An arginine on a helix lay at the centre of this site, flanked by glutamates, exposed leucines and a polar loop. It belonged to the target, the enamine deaminase RidA (YjgF/YER057c/UK114 family) from Paraburkholderia, and the binder facing it was a 117-residue nanobody. All structures and binding outcomes here came from computation, with nothing measured at the bench.

Target sequence: MAHTTVDVGISRHIFKYSDALIIEPNQRWYITSGTPGMDKNGNLPDGIEAQARLAWGNILEGLEKAGMGPQNIVKVVSTLINKDDIQTYGRVRAEILGDVRPAFMLSVVNQMVNPRMLVEVEVFAAGK

Starting nanobody: QVQLQESGGGLVQPGGSLRLSCAASGSTSDINVAGWYRQAPGKQREPVAISVVRRFTNYAEPVKGRFTISRDNAQNKVYLQMNSLKPEDTAVYYCWLIFYTDAVLSWGQGTQVTVSS

Co-folded model of the target and the binder:
């Protein structure tokens, strides 16, 4: 196993994620840029559900090319612009991750680089 | 415009099987992400299964081991094989998907699955 979860007693009050992880040495690391819900032609679909599903599709496409999958994800940083989108985004993320419990960070900010972006996600993955 | 048509629903006895199909038309690219939701009378719509890119799938806990999502990118079809059906699986099943280009979250009209003696 590439990592050990560490329980601090906080995450269980918020969402399904790990408080912290310890990553073993000699891992290949896969690190994404901020990844929006943008298609191959640069289009951003309407609404948080569509953008969130596409953002995770883009992330998983990259993981697949690296020979990795959701089970390798150790950290997820999520950025939204609307606080009312947190629940919908969280549901979409949970559908992707299933039982995988990485470390999470989620913030709501005023705007991203493109004002039509409702969500951006960056992922850190580790494995052999 | 992308149009989705579900089929394969029906009445089945407990323990039986059904295979749902979702045919997509109107796109010039392969399916990026697709899934199935279901809604029973008087309940909220809930996720059932998801297929992302080529090989990643995940399932809601009540259906793990009994349902299998698959897809045929060449024909732009998504399938849900439902085995060991239970009365609790009775619902309208909806497919949804997003293509790699011209992305729009698209939903079908649903197909009824009824599991009863």
């Amino acid at each position: 196993m590439a990592h050990t979860t560490v329980d601090v007693g906080i995450s269980r009050h918020i969402f399904k994620y790990s408080d912290a992880l310890i990553i073993e040495p000699n891992q290949r690391w896969y690190i994404t840029s901020g990844t929006p819900g943008m298609d191959k032609n640069g289009n951003l679909p309407d609404g948080i559900e569509a953008q969130a599903r596409l953002a995770w599709g883009n992330i998983l496409e990259g993981l697949e090319k690296a020979g990795m999958g959701p089970q390798n994800i150790v950290k997820v940083v999520s950025t939204l612009i609307n606080k009312d989108d947190i629940q919908t985004y969280g549901r979409v993320r949970a559908e992707i991750l299933g039982d995988v419990r990485p470390a999470f960070m989620l913030s709501v900010v005023n705007q991203m680089v493109n004002p039509r972006m409702l969500v951006e996600v960056e992922v850190f993955a580790a494995g052999k | 415009q992308v149009q989705l048509q579900e089929s394969g629903g029906g009445l089945v006895q407990p323990g039986g099987s059904l295979r749902l199909s979702c045919a997509a038309s109107g796109s010039t690219s392969d399916i990026n992400v697709a899934g199935w939701y279901r809604q029973a009378p008087g309940k909220q719509r809930e996720p059932v299964a998801i297929s992302v890119v080529r090989r990643f799938t995940n399932y809601a806990e009540p259906v793990k081991g009994r349902f299998t999502i698959s897809r045929d990118n060449a024909q732009n079809k998504v399938y849900l094989q439902m085995n060991s059906l239970k009365p609790e699986d009775t619902a309208v099943y909806y497919c949804w998907l997003i293509f790699y280009t011209d992305a729009v979250l698209s939903w079908g009209q649903g197909t009824q699955v009824t599991v009863s003696s």

Numbering runs sequentially along each chain and follows no antibody scheme. In the starting model, the nanobody's Val33, Tyr37 and Trp96 surrounded that arginine, target Arg53. CDR2 covered target Leu60 and Glu64, while CDR3 ran along the target loop from Asp39 to Asn41 and reached Glu49 and Ala50. The framework met target Glu95 and Asp99. This design was the first lead, and each variant was built on the lead of the moment.

The V33F variant was predicted to bind far less avidly than the starting design. Val33 in CDR1 had rested against target Arg53, and with phenylalanine there the nanobody could not be placed reliably. The ring was probably too large for the space beside the helix.

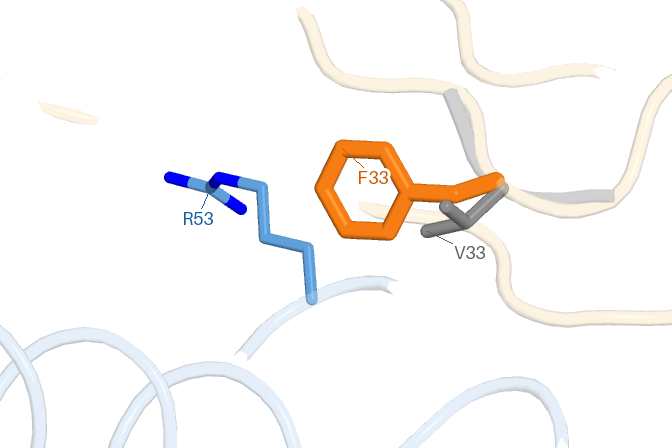
V33F is overlaid on the earlier pose beside target Arg53, with the old side chain gray, the new one orange and the target blue. Dashes in these pictures mark polar contacts in a single prediction; a bond that most other predictions lack is treated as absent in the text.

For V33N, predicted affinity was higher, and this variant became the current lead. Asn33 still lay against target Arg53 and added a hydrogen bond to its backbone. Binder Ile50, Val53 and Ile98 also picked up contacts with target Ile96, Gly57 and Arg53, respectively. A compact amide seemed to suit the spot, supplying a polar anchor with little extra bulk.

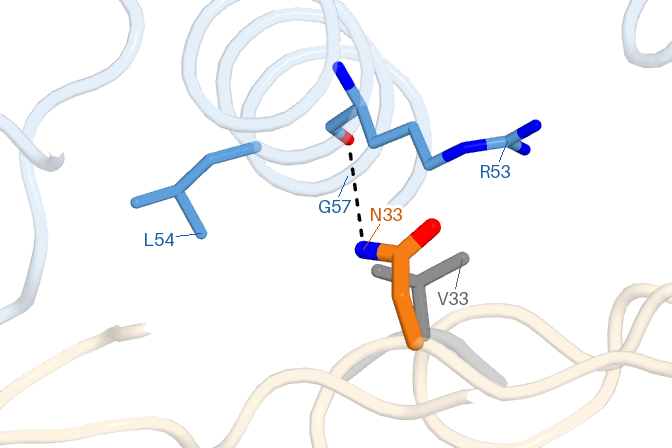
V33N is shown with target Arg53, Leu54 and Gly57.

Grafting L105I onto the current lead loosened its modelled grip. Leu105 in CDR3 had touched target Glu49 and Ala50, whereas isoleucine reached only Ala50. Among other losses, binder Ile98 left Ala50 and the backbone of binder Asp102 gave up its hydrogen bond to target Asp39. Branching nearer the backbone probably spoiled the fit, and leucine stayed.

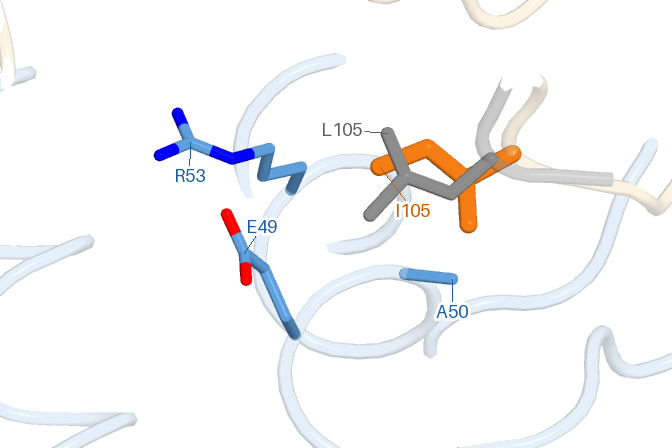
L105I is shown with target Glu49, Ala50 and Arg53.

With V52L, F99M and D102E together, the predicted interface was worse than the current lead's. Leu52 in CDR2 kept target Leu60 and also reached Ile96, and neither residue at binder position 99 made a lasting contact. Glu102, however, lacked the backbone hydrogen bond to target Asp39, and its neighbours Thr101 and Ala103 lost their packing on the same target loop. That loosening of CDR3 was a plausible cause, though no replacement was isolated.

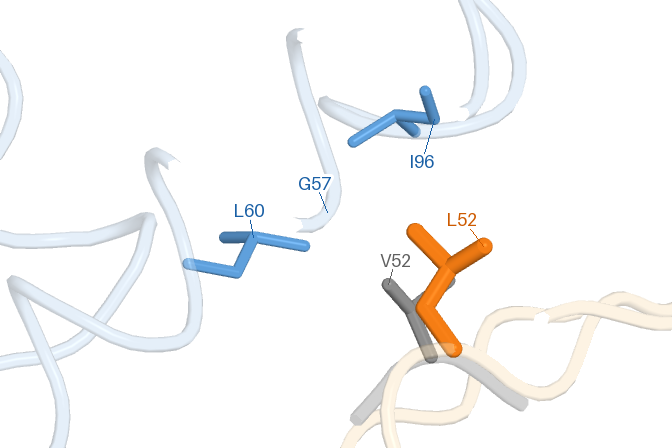
V52L is shown with target Gly57, Leu60 and Ile96.

The variant carrying R54K, I98Y and A103Y was expected to bind far less avidly than the current lead. Binder Arg54 had only grazed target Glu64, but Ile98 had sat against target Ala50 and Arg53, and Ala103 against target Asp39 and Pro45. Two tyrosines may have overfilled the space under CDR3, although there was no trustworthy pose in which to check.

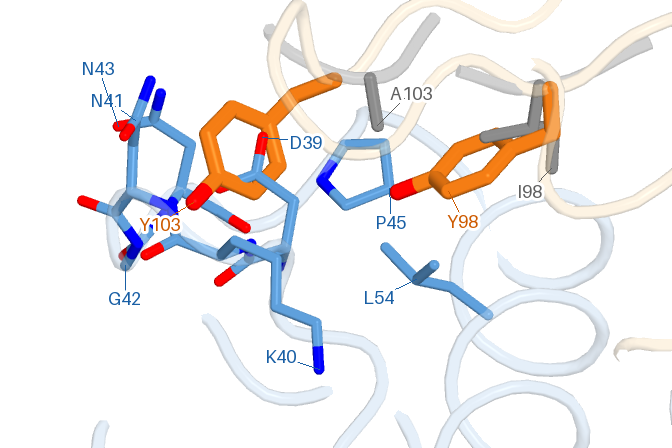
A103Y and I98Y are overlaid on the earlier pose, near target Asp39 to Asn43, Pro45 and Leu54.

For N33D, R54L and R55Y combined, computed affinity was far lower, and no convincing complex emerged. Aspartate lacks the amide donor that binder Asn33 presumably offered to the backbone of target Arg53. The other replacements stripped two positive charges from CDR2 beside target Glu64, which Arg55 had contacted. All three made the binder more negative against an acidic surface, and any of them could have contributed.

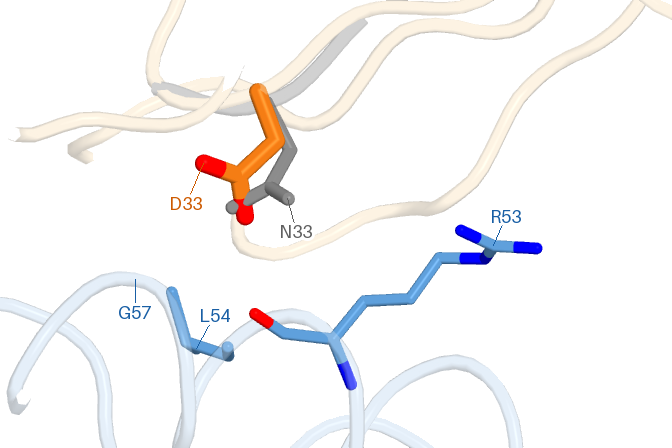
N33D is overlaid on the earlier pose with target Arg53, Leu54 and Gly57.

Putting V53W into the current lead weakened its predicted hold. The binder's valine had lain across target Gly57, Leu60 and Glu61. Tryptophan kept the latter two and left Gly57, reaching instead to pack against target Glu64 and hydrogen-bond to it. These contacts did not readily explain the decline, though a large ring may sit awkwardly so close to a helix.

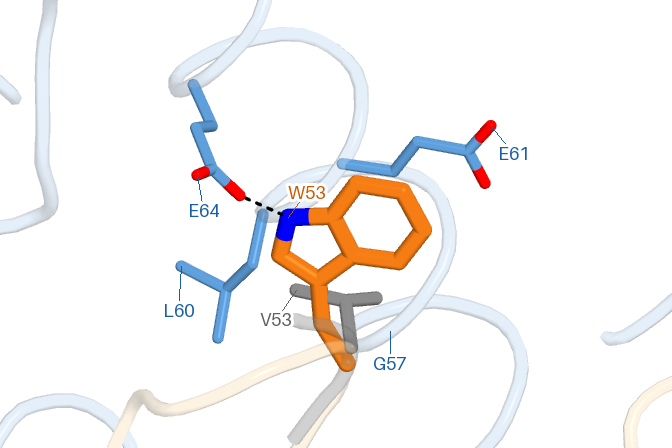
V53W is shown with target Gly57, Leu60, Glu61 and Glu64.

The interface computed for N33D, V52I and Y100F was far worse than the current lead's, with no dependable binding geometry. In the lead, Asn33 had bonded to target Arg53, Val52 had touched target Leu60, and Tyr100 had lain along target Lys40. A second collapse involving N33D cast suspicion on a carboxylate facing the helix backbone, but it again came with other replacements.

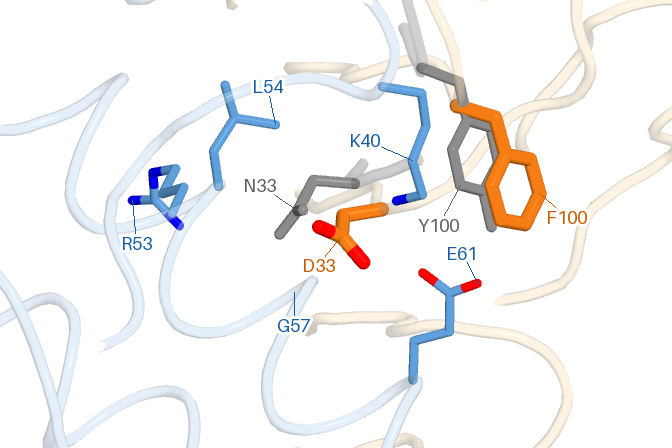
Y100F and N33D are shown with target Lys40, Arg53, Leu54, Gly57 and Glu61.

A variant with V52Y, T101R and A103Y was predicted to bind far less avidly than the current lead. Three small side chains, which had met target Leu60, Asn41 and the Asp39 and Pro45 pair respectively, all became large, and the model found no settled pose. Crowding was a reasonable guess. A103Y had now appeared in two such failures, though never alone.

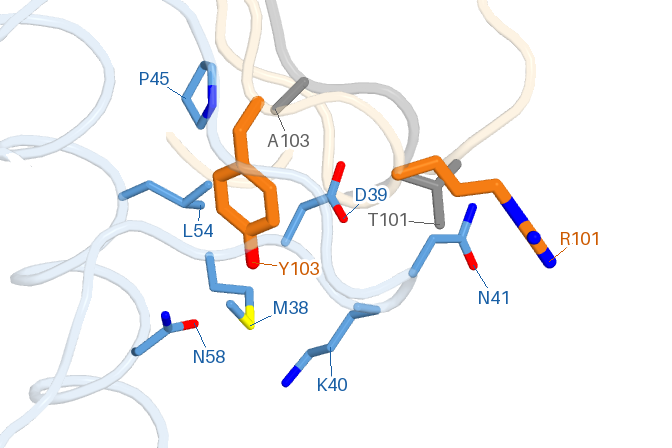
A103Y and T101R are overlaid on the earlier pose, near target Met38 to Asn41, Pro45, Leu54 and Asn58.

For R54K alone, predicted affinity was similar to that of the current lead, which kept its arginine. Either side chain merely brushed target Glu64, as expected of a flexible, positively charged residue at the rim. This suggested that the earlier failure containing R54K owed more to I98Y, A103Y or both.

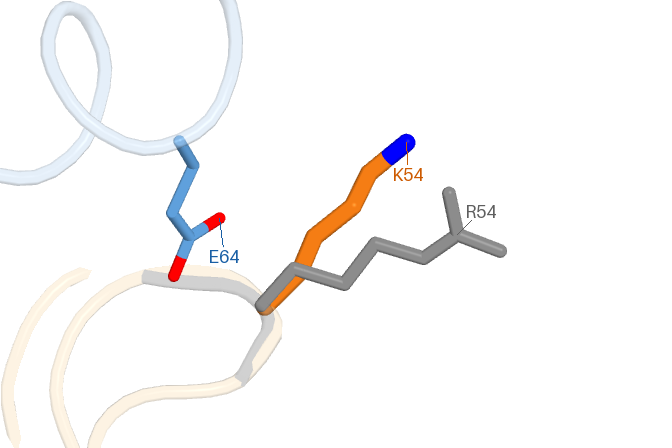
R54K is shown with target Glu64.

Introducing Y100A tightened the modelled grip, and the variant became the current lead, carrying Asn33 and Ala100. Alanine gave up the tyrosine's packing against target Lys40 but preserved the hydrogen bond between the two backbones. Elsewhere, binder Ile98 reached target Leu54, and binder Arg54 formed a salt bridge with target Glu64 as Arg55 lost its packing there. The main chain seemed to be what counted at position 100, and removing the ring may have let CDR3 settle.

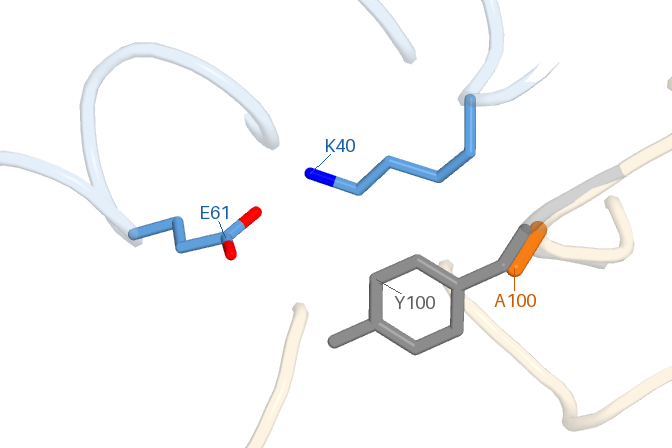
Y100A is shown with target Lys40 and Glu61.

The predicted interface for A100N was about equal to the current lead's, so alanine stayed. Asn100 retained the backbone bond and restored packing against target Lys40, while the salt bridge from binder Arg54 to target Glu64 disappeared. Touching the lysine with a side chain apparently brought little net benefit.

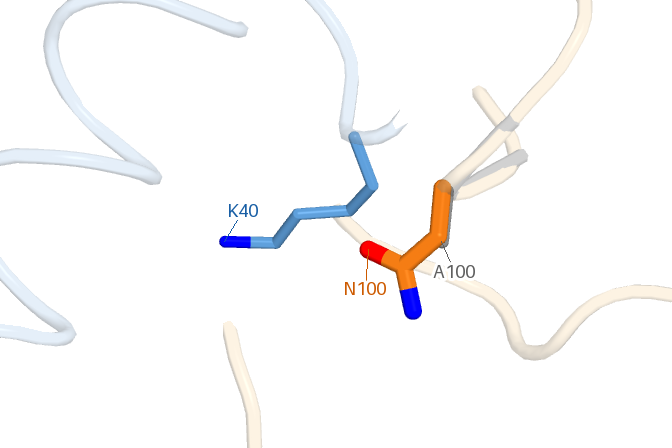
A100N is shown with target Lys40.

The variant combining V52A, F56N and L105N was expected to bind far less avidly than the current lead, and it could not be positioned with confidence. Binder Val52 and Phe56 had together covered the target's hydrophobic patch of Leu60, Pro70 and Ile96, and Leu105 had rested on target Glu49 and Ala50. Making these side chains smaller or polar probably removed nonpolar packing in two regions at once, with each one's share unknown.

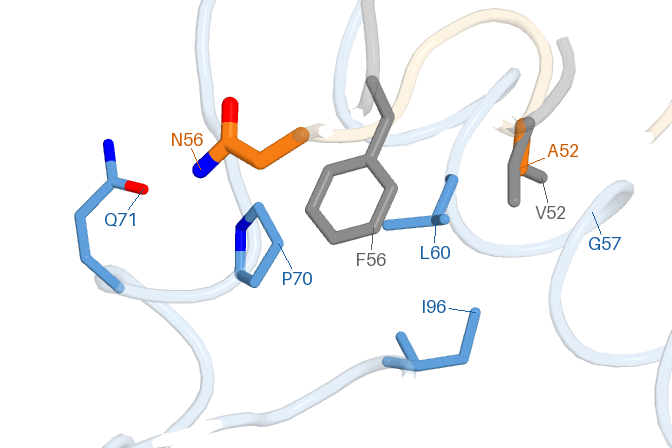
F56N and V52A are overlaid on the earlier pose with target Gly57, Leu60, Pro70, Gln71 and Ile96.

With V53A, computed affinity was much the same, and the current lead kept valine. Alanine lost target Gly57 but still met Leu60 and Glu61, while binder Phe56 traded target Ile96 for Glu64 and Gly69. Set beside the tryptophan result, this suggested that the position tolerated trimming better than a large increase in bulk.

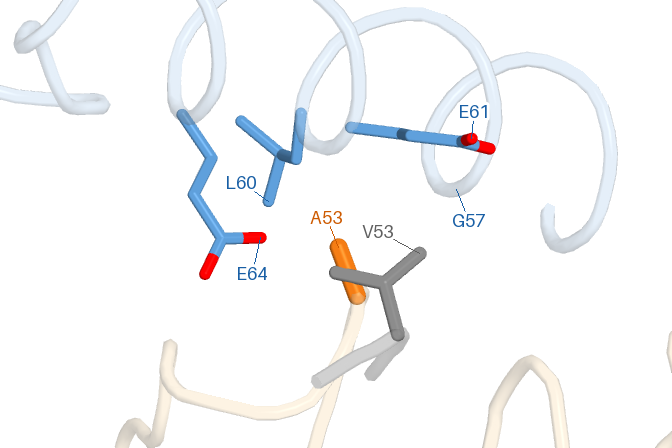
V53A is shown with target Gly57, Leu60, Glu61 and Glu64.

Grafting N32F, A100N and T101R onto the current lead strengthened its predicted grip, and all three were carried forward. Asn32 in CDR1 had scarcely reached the helix, whereas Phe32 lay over target Leu54, Gly57 and Asn58, where glycine's lack of a side chain leaves room for a ring. Arg101 kept the threonine's contact with target Asn41, added a hydrogen bond to it, and joined Asn100 against target Lys40. Binder Asp102 also bonded to Asn41, although Asn33 and Ala103 each lost some earlier packing.

Since A100N alone had been neutral, the gain probably came from Phe32, Arg101 or both. The result also showed that T101R, part of an earlier failure, could be accommodated in different company.

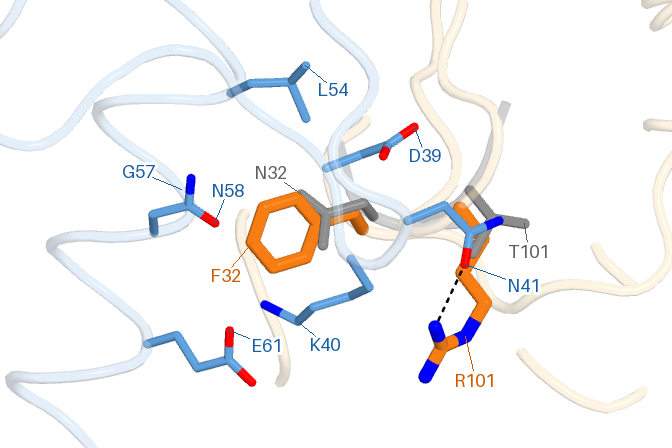
N32F and T101R are shown with target Asp39, Lys40, Asn41, Leu54, Gly57, Asn58 and Glu61.

For N33L, R54H and F56V together, the modelled interface was worse than the current lead's. Leu33 touched target Arg53, Leu54 and Gly57 but lacked the asparagine's hydrogen bond. Val56 held only target Pro70, abandoning Leu60 and Ile96, and binder Ile50 came away from target Glu95 and Ile96. His54 engaged target Glu64 more closely than arginine had, with packing and a hydrogen bond. The lost anchor, the uncovered hydrophobic patch or both presumably outweighed that.

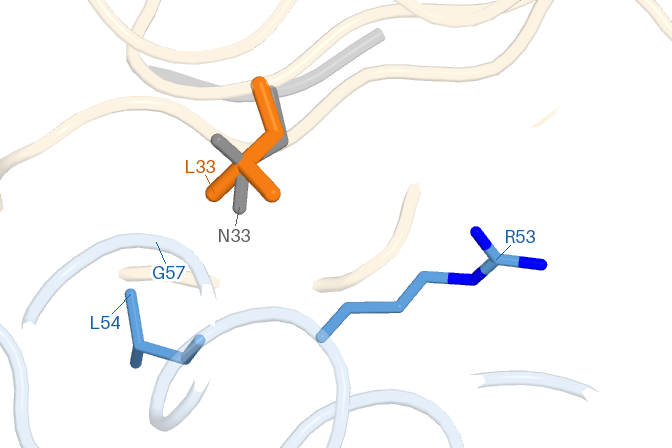
N33L is shown with target Arg53, Leu54 and Gly57.

The F32Y variant was predicted to bind about as well as the current lead and was not adopted. Its ring stayed on target Leu54 and Gly57 and reached Lys40, and it made new hydrogen bonds to target Gly57, Asn58 and Glu61. Binder Val53 meanwhile lost target Leu60. The new bonds may only have repaid the cost of taking a hydroxyl out of water.

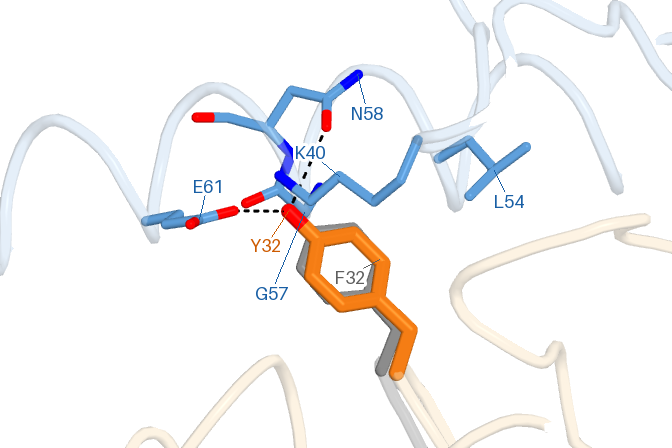
F32Y is shown with target Lys40, Leu54, Gly57, Asn58 and Glu61.

For F56Y, expected affinity was similar, and the current lead stood. Tyrosine covered target Leu60, Pro70 and Ile96 as phenylalanine had, and added a hydrogen bond to the Ile96 backbone. The ring common to both appeared to do the useful work.

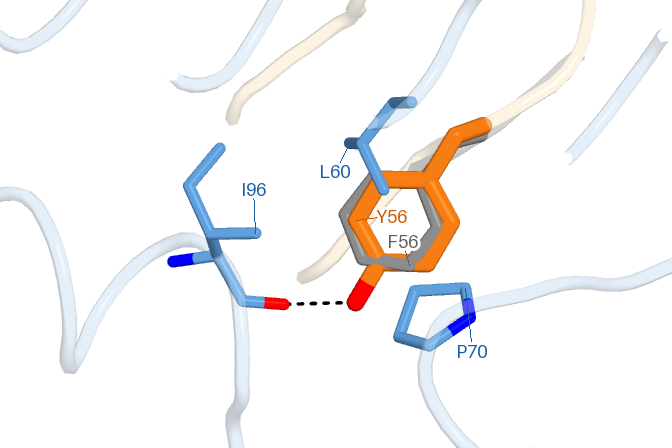
F56Y is shown with target Leu60, Pro70 and Ile96.

The best design overall carried N32F, V33N, Y100N and T101R relative to the start. It was predicted to bind far better than the starting nanobody, and its interface was modelled with confidence.

Final nanobody: QVQLQESGGGLVQPGGSLRLSCAASGSTSDIFNAGWYRQAPGKQREPVAISVVRRFTNYAEPVKGRFTISRDNAQNKVYLQMNSLKPEDTAVYYCWLIFNRDAVLSWGQGTQVTVSS

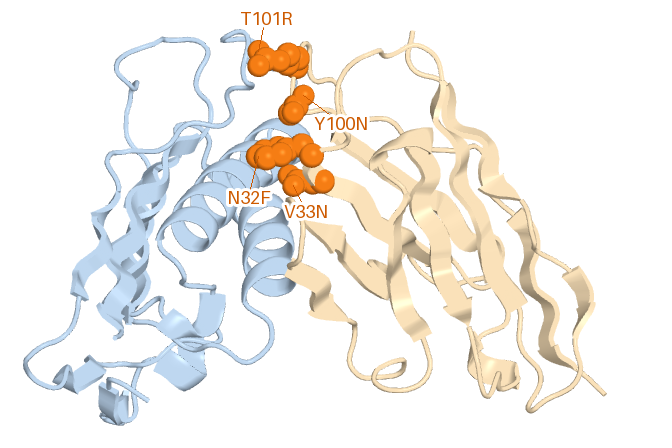
The whole final complex is shown with the target pale blue, the binder pale orange and the side chains that differ from the start as orange spheres.

Taken together, the predictions favored a binder that fitted closely against the target's helix. At binder position 33 they preferred asparagine, bonded to the backbone of target Arg53, with Tyr37, Trp96 and Ile98 gathered around that arginine. Next door at position 32, phenylalanine and tyrosine served equally over target Leu54 and Gly57. The target patch of Leu60, Pro70 and Ile96 was best covered by an aromatic residue at binder position 56, supported by valine at 52 and valine or alanine at 53. Positive residues at binder positions 54 and 55 complemented target Glu64, while framework Tyr37 and Lys64 met target Glu95 and Asp99.

Along the target's Asp39 to Asn41 loop, the predictions favored preserving the backbone hydrogen bonds from binder positions 100, 102 and 103. Alanine or asparagine sufficed at 100, and the best design had arginine at 101, aspartate at 102 and alanine at 103. Leucine was preferred to isoleucine at 105. The clearest things to avoid were phenylalanine at binder position 33 and tryptophan at 53. Combined replacements argued, less directly, against aspartate or leucine at 33, tyrosine at 98 or 103, and a small side chain at 56. Extra hydrogen bonds alone did not guarantee better predicted binding, and seemed to help most when the side chain also fitted the space available.